The target is a phosphoglycerate mutase from Planctomycetia, possibly a single domain of it. Its binding site consists largely of loops, with some helical residues, and mixes hydrophobic and charged side chains.

Target sequence: MPEHLILIRSAATDYDVQGRIRGTLDIPLCAAGIAEAERIGAGLAGRGIDAVHAAASACAVETGRIVAAACGLPLQRIARLRNLDQGLWQGMLIEDIRRKQPRLHRQWQDNPWSVAAPEGELVEEACERVAAALEKLVRRHPSGRVALVVPTPLDRIVAWLVAGAPLGDLWGIDPDRHNPVEIPIAAQWRAATRRRRAQAL

Starting design, an 84-residue minibinder: MLSKENKAQYKLIYKVAKKLKKYIKKKKYKEFEKSLEKLMDFLKDFGPGLFSEKTLESLQEELQELYDKHYAKRSKDGDDDDDD

Predicted starting complex, target first:
Amino acid sequence: MPEHLILIRSAATDYDVQGRIRGTLDIPLCAAGIAEAERIGAGLAGRGIDAVHAAASACAVETGRIVAAACGLPLQRIARLRNLDQGLWQGMLIEDIRRKQPRLHRQWQDNPWSVAAPEGELVEEACERVAAALEKLVRRHPSGRVALVVPTPLDRIVAWLVAGAPLGDLWGIDPDRHNPVEIPIAAQWRAATRRRRAQAL
Amino acid sequence: MLSKENKAQYKLIYKVAKKLKKYIKKKKYKEFEKSLEKLMDFLKDFGPGLFSEKTLESLQEELQELYDKHYAKRSKDGDDDDDD
Repeated sequence: MPEHLILIRSAATDYDVQGRIRGTLDIPLCAAGIAEAERIGAGLAGRGIDAVHAAASACAVETGRIVAAACGLPLQRIARLRNLDQGLWQGMLIEDIRRKQPRLHRQWQDNPWSVAAPEGELVEEACERVAAALEKLVRRHPSGRVALVVPTPLDRIVAWLVAGAPLGDLWGIDPDRHNPVEIPIAAQWRAATRRRRAQAL
Repeated sequence: MLSKENKAQYKLIYKVAKKLKKYIKKKKYKEFEKSLEKLMDFLKDFGPGLFSEKTLESLQEELQELYDKHYAKRSKDGDDDDDD
């Protein structure tokens, strides 16, 4: 398995700037997002990155292409790795949901495990499929430093699965979380597997 | 005319309507009822802000047709030959 996972949150789209929920909608990077991806790639270039993978989302693939090019690597897409399906919330302003359905907004803010967007998936369901995708990823890399590009809030789910980082408030991008984050997954993978199996109960 | 964002919302609703049709076909009656309830609650709270009255009426008519098909099919399958 790789020694380190370089977790990269996909760069900004217009929806992120507007405070809209992207979920599984394919929204391209905005100009600021392209510049952000270029800075991430420049920071990783020449730093011994062995592979760059991206989730299936348009913003993740675009971010991953820029980063992989900066590292002199091909981009490897993970077709089964999809963002959290946020159902009928997708495309909506977060502020409109807070105003019109304040109890549901607060419930998800305080405990994202307890509820799903209407016609969306539970975080627990996403954790099951993401854990399976991560198991395949780690088996493909017997060693090294592997970068993985995922959209928000999928990045929070990956961080929880790999490092036990709390999900936190899933409404929008968390400005206090670093991007990218290097995770020593070889040391943490057994605990991550136990967390996933315990949650599935 | 729908804005870009309202068109995205309309497409999501249409995807749910297709899923409702699939639930009828597969006889997943509980799943149909739960999904329709969530869609109707969403349209109640957000529909007037997203769509014209004409568009909402059209959506409501489509959902009513799906409900009528569901009710008819569930009623047939719910018949018990040892009932009464």

The binder initially meets the target's Arg20, Gln90, Met92 and Glu119 with helix 1. Helix 2 lies against the target's Leu88, Met92, Ile97, Lys100, Gln101, Pro118 and Glu119. All structures and binding outcomes here are computed predictions, not laboratory measurements. Each trial mutates the incumbent, the best binder so far, and is compared with it.

Trial 1. Is it worth combining Gln9Ser, Ile13Val, Phe46Tyr and Glu53Lys?

Prediction: Not for binding; no change is expected, and the starting design stays. In helix 1, Ser9 gives up glutamine's hydrogen bond to the target's Gln90 backbone. In helix 2, Tyr46 keeps the ring's packing and adds a hydrogen bond to the target's Gln101, while binder Asp45 loses its own. Binder Asn6 gains one to the target's Gly91 backbone, so gains and losses may cancel. Positions 13 and 53 make little or no contact.

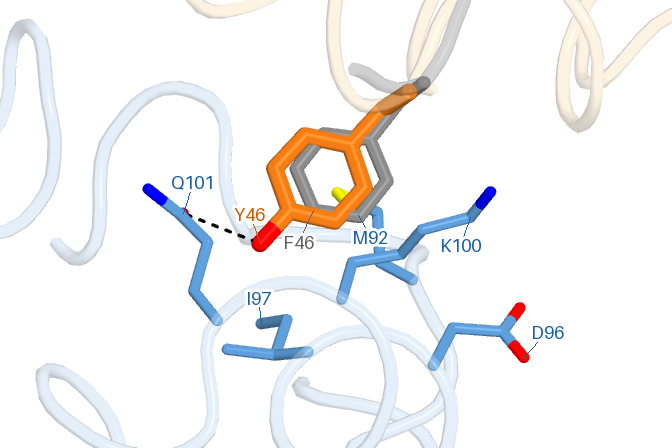
Phe46Tyr, with the old side chain in gray, the new in orange, and target residues including Met92, Ile97 and Gln101 in blue. In every panel, a dashed line is a polar contact in that particular model; a bond that most other predictions lack is treated as absent in the text.

Trial 2. Is Gln9Asp a neutral change for binding?

Prediction: No, it is expected to be highly detrimental and is dropped. The variant has no reliable placement on the target. Serine's result suggests that losing the Gln90 hydrogen bond is not explanation enough. A negative charge may be unwelcome beside the target's backbone carbonyls and hydrophobic Met92.

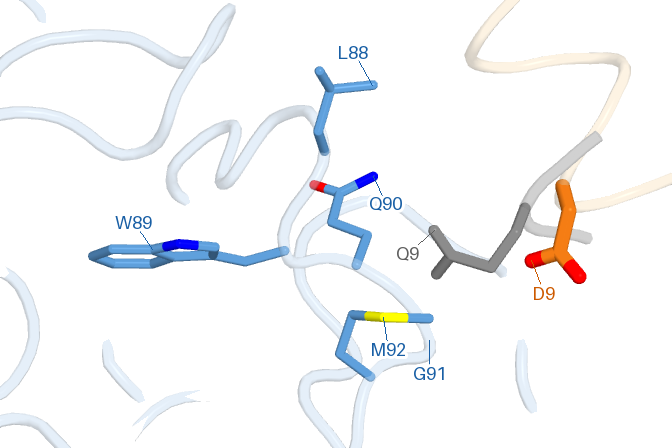
Gln9Asp near the target's Gln90, Gly91 and Met92.

Trial 3. Does Ala8Ile strengthen, weaken or preserve binding?

Prediction: It strengthens binding, by this estimate, and the variant becomes the incumbent. Ala8, in helix 1, only grazes the target's Tyr15. The larger isoleucine reaches the target's Leu25, and burying these two hydrophobic side chains against each other probably explains the gain.

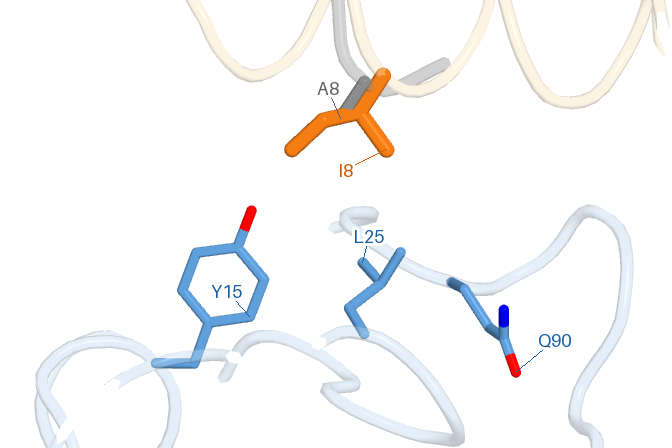
Ala8Ile with the target's Tyr15, Leu25 and Gln90.

Trial 4. Does Gly49Gln give the target a stronger partner than the incumbent?

Prediction: No, an equivalent one, so it is not adopted. Glutamine extends from helix 2 to hydrogen-bond with the target's Asp96, where glycine has no lasting contact. Binder Phe46 now meets Asp96 too. An exposed hydrogen bond may add little because water already satisfies both partners.

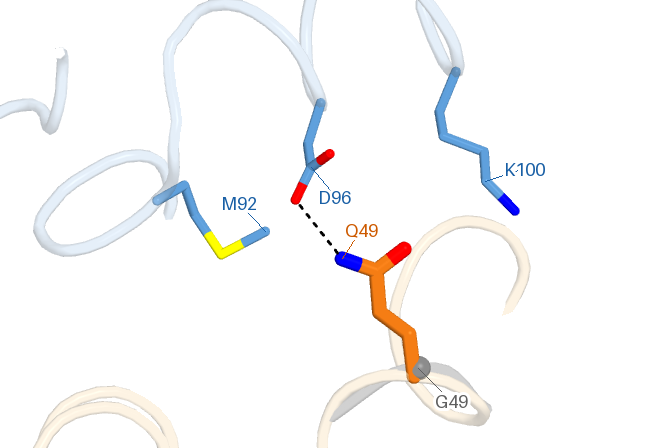
Gly49Gln beside the target's Asp96 and Lys100.

Trial 5. How do Lys38His, Gly49Gln, Glu53Lys and His70Met together affect binding?

Prediction: Positively, and all four enter the incumbent. His38, in helix 2, keeps lysine's contact with the target's Pro118 and also rests against and hydrogen-bonds to its Glu119. Gln49 bonds to the target's Asp96 and Lys100. Binder Leu39 and Asp45 gain contacts, while positions 53 and 70, in helix 3, stay clear of the target. His38 is a plausible contributor, but nothing isolates it.

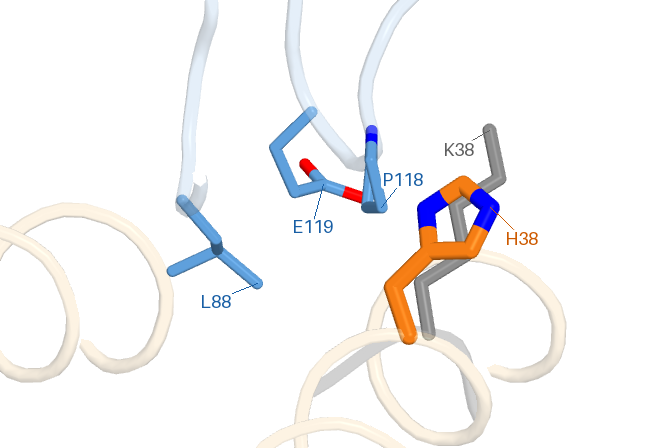
Lys38His with the target's Pro118 and Glu119.

Trial 6. Is Gln9Ser worth making on its own?

Prediction: Not for binding; no change is expected, and Gln9 stays. Serine loses the hydrogen bond to the target's Gln90 backbone and only brushes its Met92. Those contacts appear dispensable, which supports the idea that aspartate's problem is its charge.

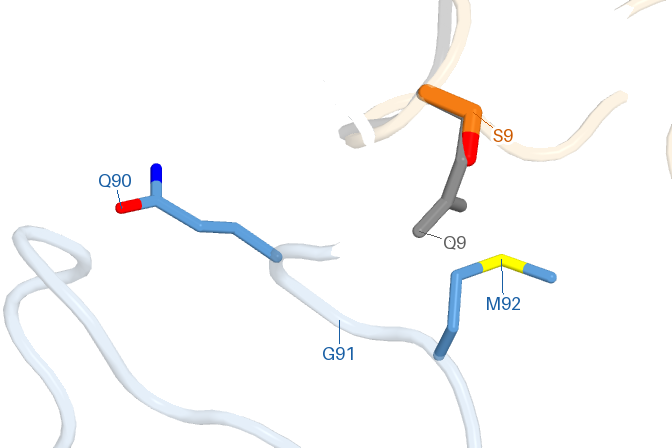
Gln9Ser near the target's Gln90 and Met92.

Trial 7. Is Asn6Gln neutral as far as binding goes?

Prediction: Yes, neutral, and the incumbent stands. Neither amide at this helix 1 position keeps in touch with the target, so the extra length has little to act on. Binder Asp45 loses its packing against the target's Gln101 at no apparent cost.

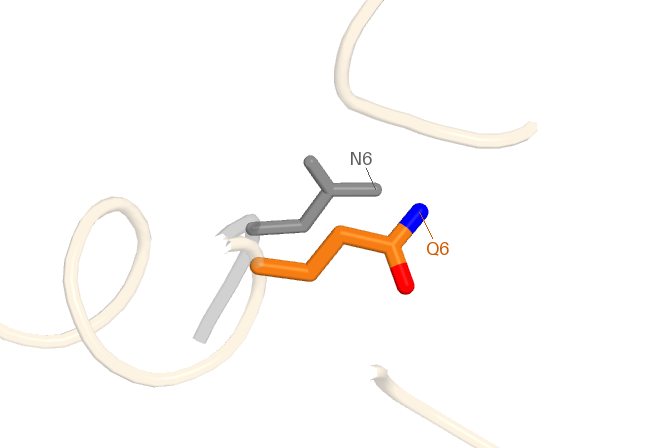
Asn6Gln, with no target residue close enough to draw.

Trial 8. What is the best estimate for Ser35Met: stronger, weaker or unchanged binding?

Prediction: Much weaker, so Ser35 stays. The serine, in helix 2, hydrogen-bonds to the target's Glu119, whereas methionine merely leans on it. Binder Lys19 also loses its salt bridge to Glu119, and binder Val16 its contact. A bulky nonpolar side chain seems to crowd the carboxylate away from its partners.

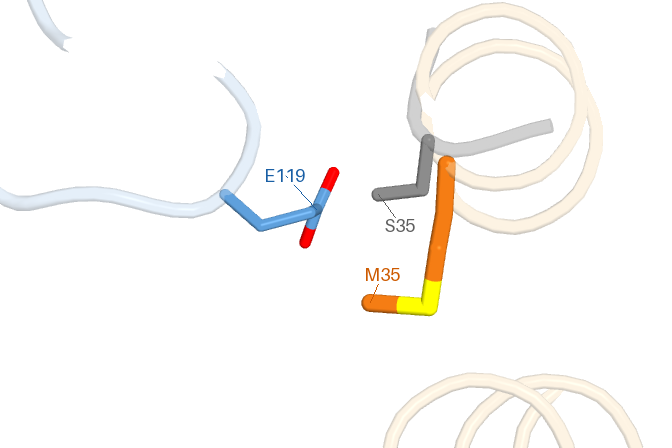
Ser35Met beside the target's Glu119.

Trial 9. Would Glu5Leu, Ser35Phe, Phe42Tyr and Asp45Gly make the binder a stronger partner?

Prediction: No, a far weaker one, and the set is discarded. No trustworthy complex emerges, so the causes are conjectural. Phe35 echoes the bulk of methionine near the target's Glu119. Tyr42 adds a hydroxyl to a ring that lies against the target's Leu88 and Met92, and Gly45 may loosen helix 2. Glu5 has only marginal contacts to lose.

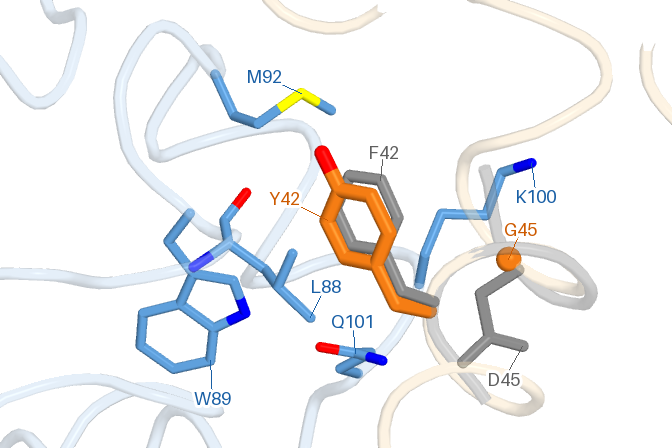
Phe42Tyr and Asp45Gly, laid onto the earlier design's pose, near the target's Leu88, Met92 and Gln101.

Trial 10. What is the effect of Gln9Arg, Lys15Ser, Val16Ala and Leu39Arg?

Prediction: Negative, strongly so, and none is kept. Arg9 still touches the target's Met92 but drops the backbone hydrogen bond. Ser15 and Ala16 lose contact with the target, the latter with Glu119. Arg39 trades hydrophobic contact with the target's Leu88 for a salt bridge to Glu119. That bridge evidently cannot rescue the set, though no single mutation can be blamed.

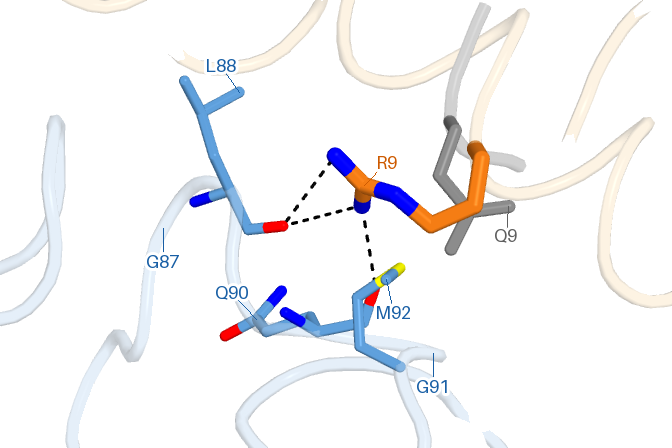
Gln9Arg among the target's Leu88, Gln90 and Met92.

Trial 11. Is Ile13Val alone worth it?

Prediction: Not for binding; it should make no real difference, and Ile13 stays. Both side chains just skim the target's Leu88 from helix 1, so removing one carbon probably costs little. Binder Val16 gains contact with Leu88, while the backbone hydrogen bond between binder Asp45 and the target's Lys100 disappears.

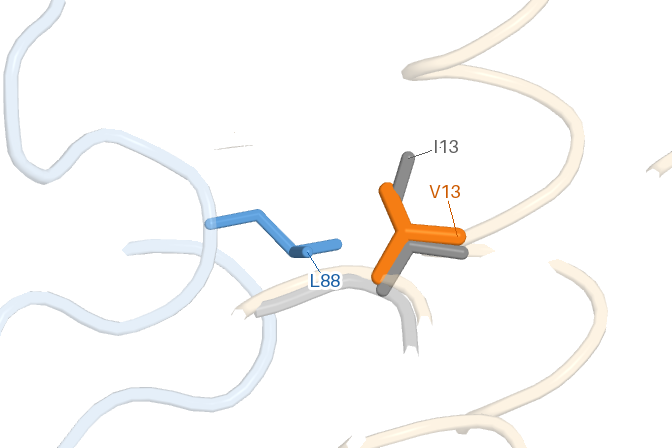
Ile13Val next to the target's Leu88.

Trial 12. Is Leu2Met a neutral change?

Prediction: Yes, neutral, leaving the incumbent in place. Position 2 lies in the binder's opening loop, where neither hydrophobic side chain makes a lasting contact with the target.

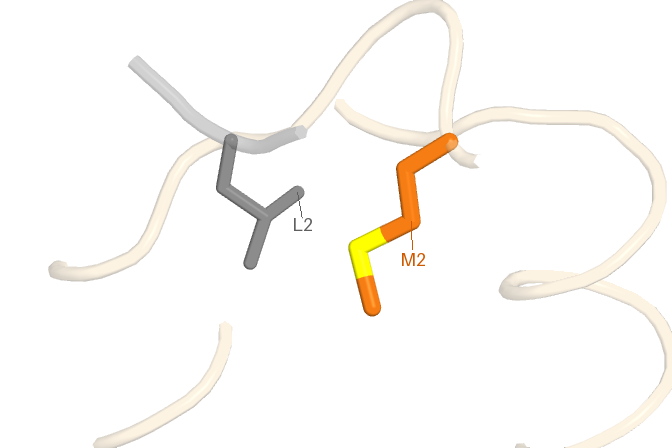
Leu2Met, with the old binder laid onto the new pose and no target residue near enough to show.

Trial 13. Do Ile13Val, Glu33Arg, Leu39Ala and Asp45Ile strengthen, weaken or preserve binding?

Prediction: They preserve it, by this estimate, and are not carried forward. Ile45 replaces hydrogen bonds to the target's Lys100 and Gln101 with packing against the same residues, perhaps a fair exchange. Ala39 retains only a glancing contact with the target's Leu88, as does Val13, and Arg33 makes none. Neither Asp45 nor Leu39 seems essential.

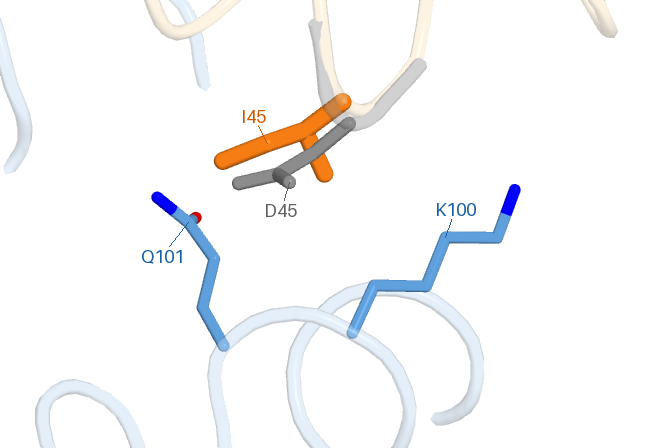
Asp45Ile against the target's Lys100 and Gln101.

Trial 14. Do Ile8Thr, Asp41Leu, Phe46Tyr and Leu50Lys give the target a stronger partner?

Prediction: No, a much weaker one, and the incumbent remains. The binder shifts position. Thr8 still meets the target's Leu25, and Leu41 reaches its Lys100 and Gln101, but Tyr46 leaves the patch around Met92 and Ile97 for the target's Gly91. Lys50 loses leucine's contact with Met92, and binder Ser35 its bond to the target's Glu119. Tyr46 is tolerated in trial 1, so the charge at 50 or the combination may be responsible.

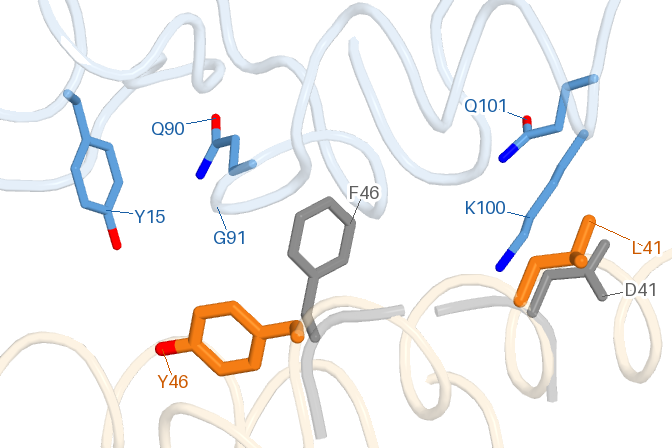
Phe46Tyr and Asp41Leu, with the old binder laid onto the new pose, near the target's Gly91, Lys100 and Gln101.

Trial 15. What effect do Leu12Ile, Asp45Asn, Phe46Leu and Leu50Pro have?

Prediction: Negative, by a wide margin, so they are set aside. Ile12 adds the target's Leu25 and Leu88 to its Gln90 contact, but helix 2 loses much of its hold. Asn45 and Leu46 scarcely reach the target's Lys100, and Pro50 leaves its Met92. Losing the broad aromatic ring and putting proline in a helix are both plausible causes.

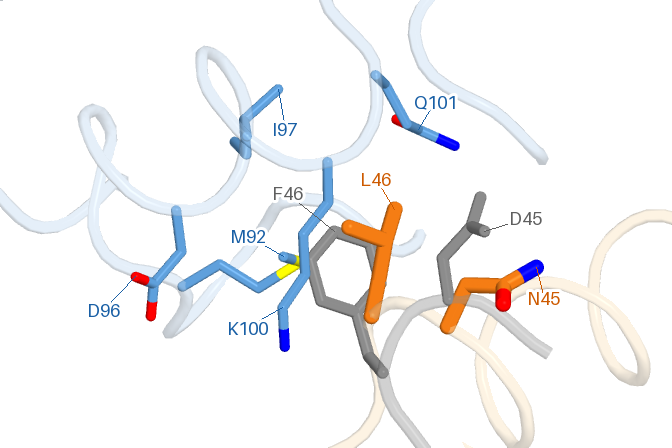
Phe46Leu and Asp45Asn with the target's Met92, Ile97, Lys100 and Gln101.

Trial 16. Is the combination of Ile8Ala, Lys19Tyr, Asp45Glu and Gln49Asn worth making?

Prediction: Probably not; binding is expected to fall sharply, and the incumbent holds. Ala8 undoes the helpful packing against the target's Leu25, and Tyr19 forfeits the salt bridge to its Glu119. Glu45 and the shorter Asn49 lose the hydrogen bonds around the target's Asp96, Lys100 and Gln101. These losses probably add up.

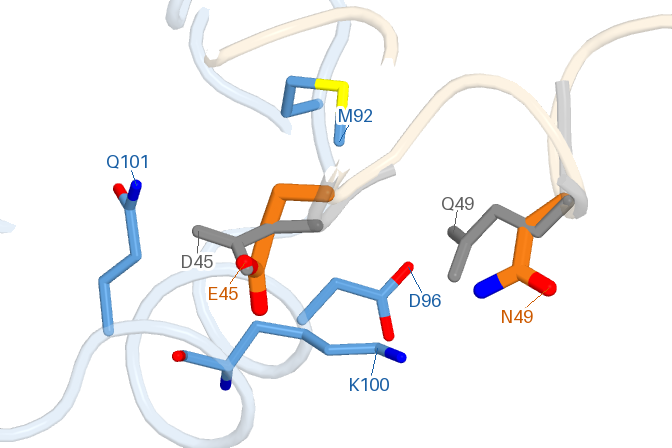
Asp45Glu and Gln49Asn near the target's Asp96, Lys100 and Gln101.

The best design overall comes from trial 5 and carries Ala8Ile, Lys38His, Gly49Gln, Glu53Lys and His70Met. It is predicted to bind far better than the start, with a confidently modelled interface.

Final sequence: MLSKENKIQYKLIYKVAKKLKKYIKKKKYKEFEKSLEHLMDFLKDFGPQLFSKKTLESLQEELQELYDKMYAKRSKDGDDDDDD

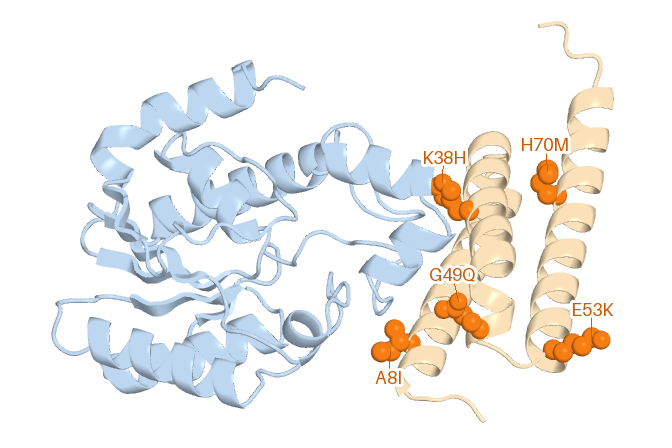
The final complex, with the target in pale blue, the binder in pale orange and the side chains that differ from the start as orange spheres.

The predictions favor hydrophobic packing combined with polar partners for the target's Glu119. Binder position 8 benefits from a side chain such as isoleucine that reaches the target's Leu25. On helix 2, the favored arrangement has Phe42, an aromatic ring at 46 and Leu50 covering the target's Leu88, Met92 and Ile97, although these positions are varied only in groups. Glu119 is best served by the binder's small, polar Ser35, alongside Lys19, His38 and Val16.

There is more latitude elsewhere: binder position 9 accepts glutamine or serine, 45 tolerates isoleucine in one combination, and conservative swaps at 2, 6 and 13 matter little. The predictions argue against aspartate at 9 and bulky nonpolar residues at 35, and, less directly, against lysine or proline at 50 and removing the ring at 46.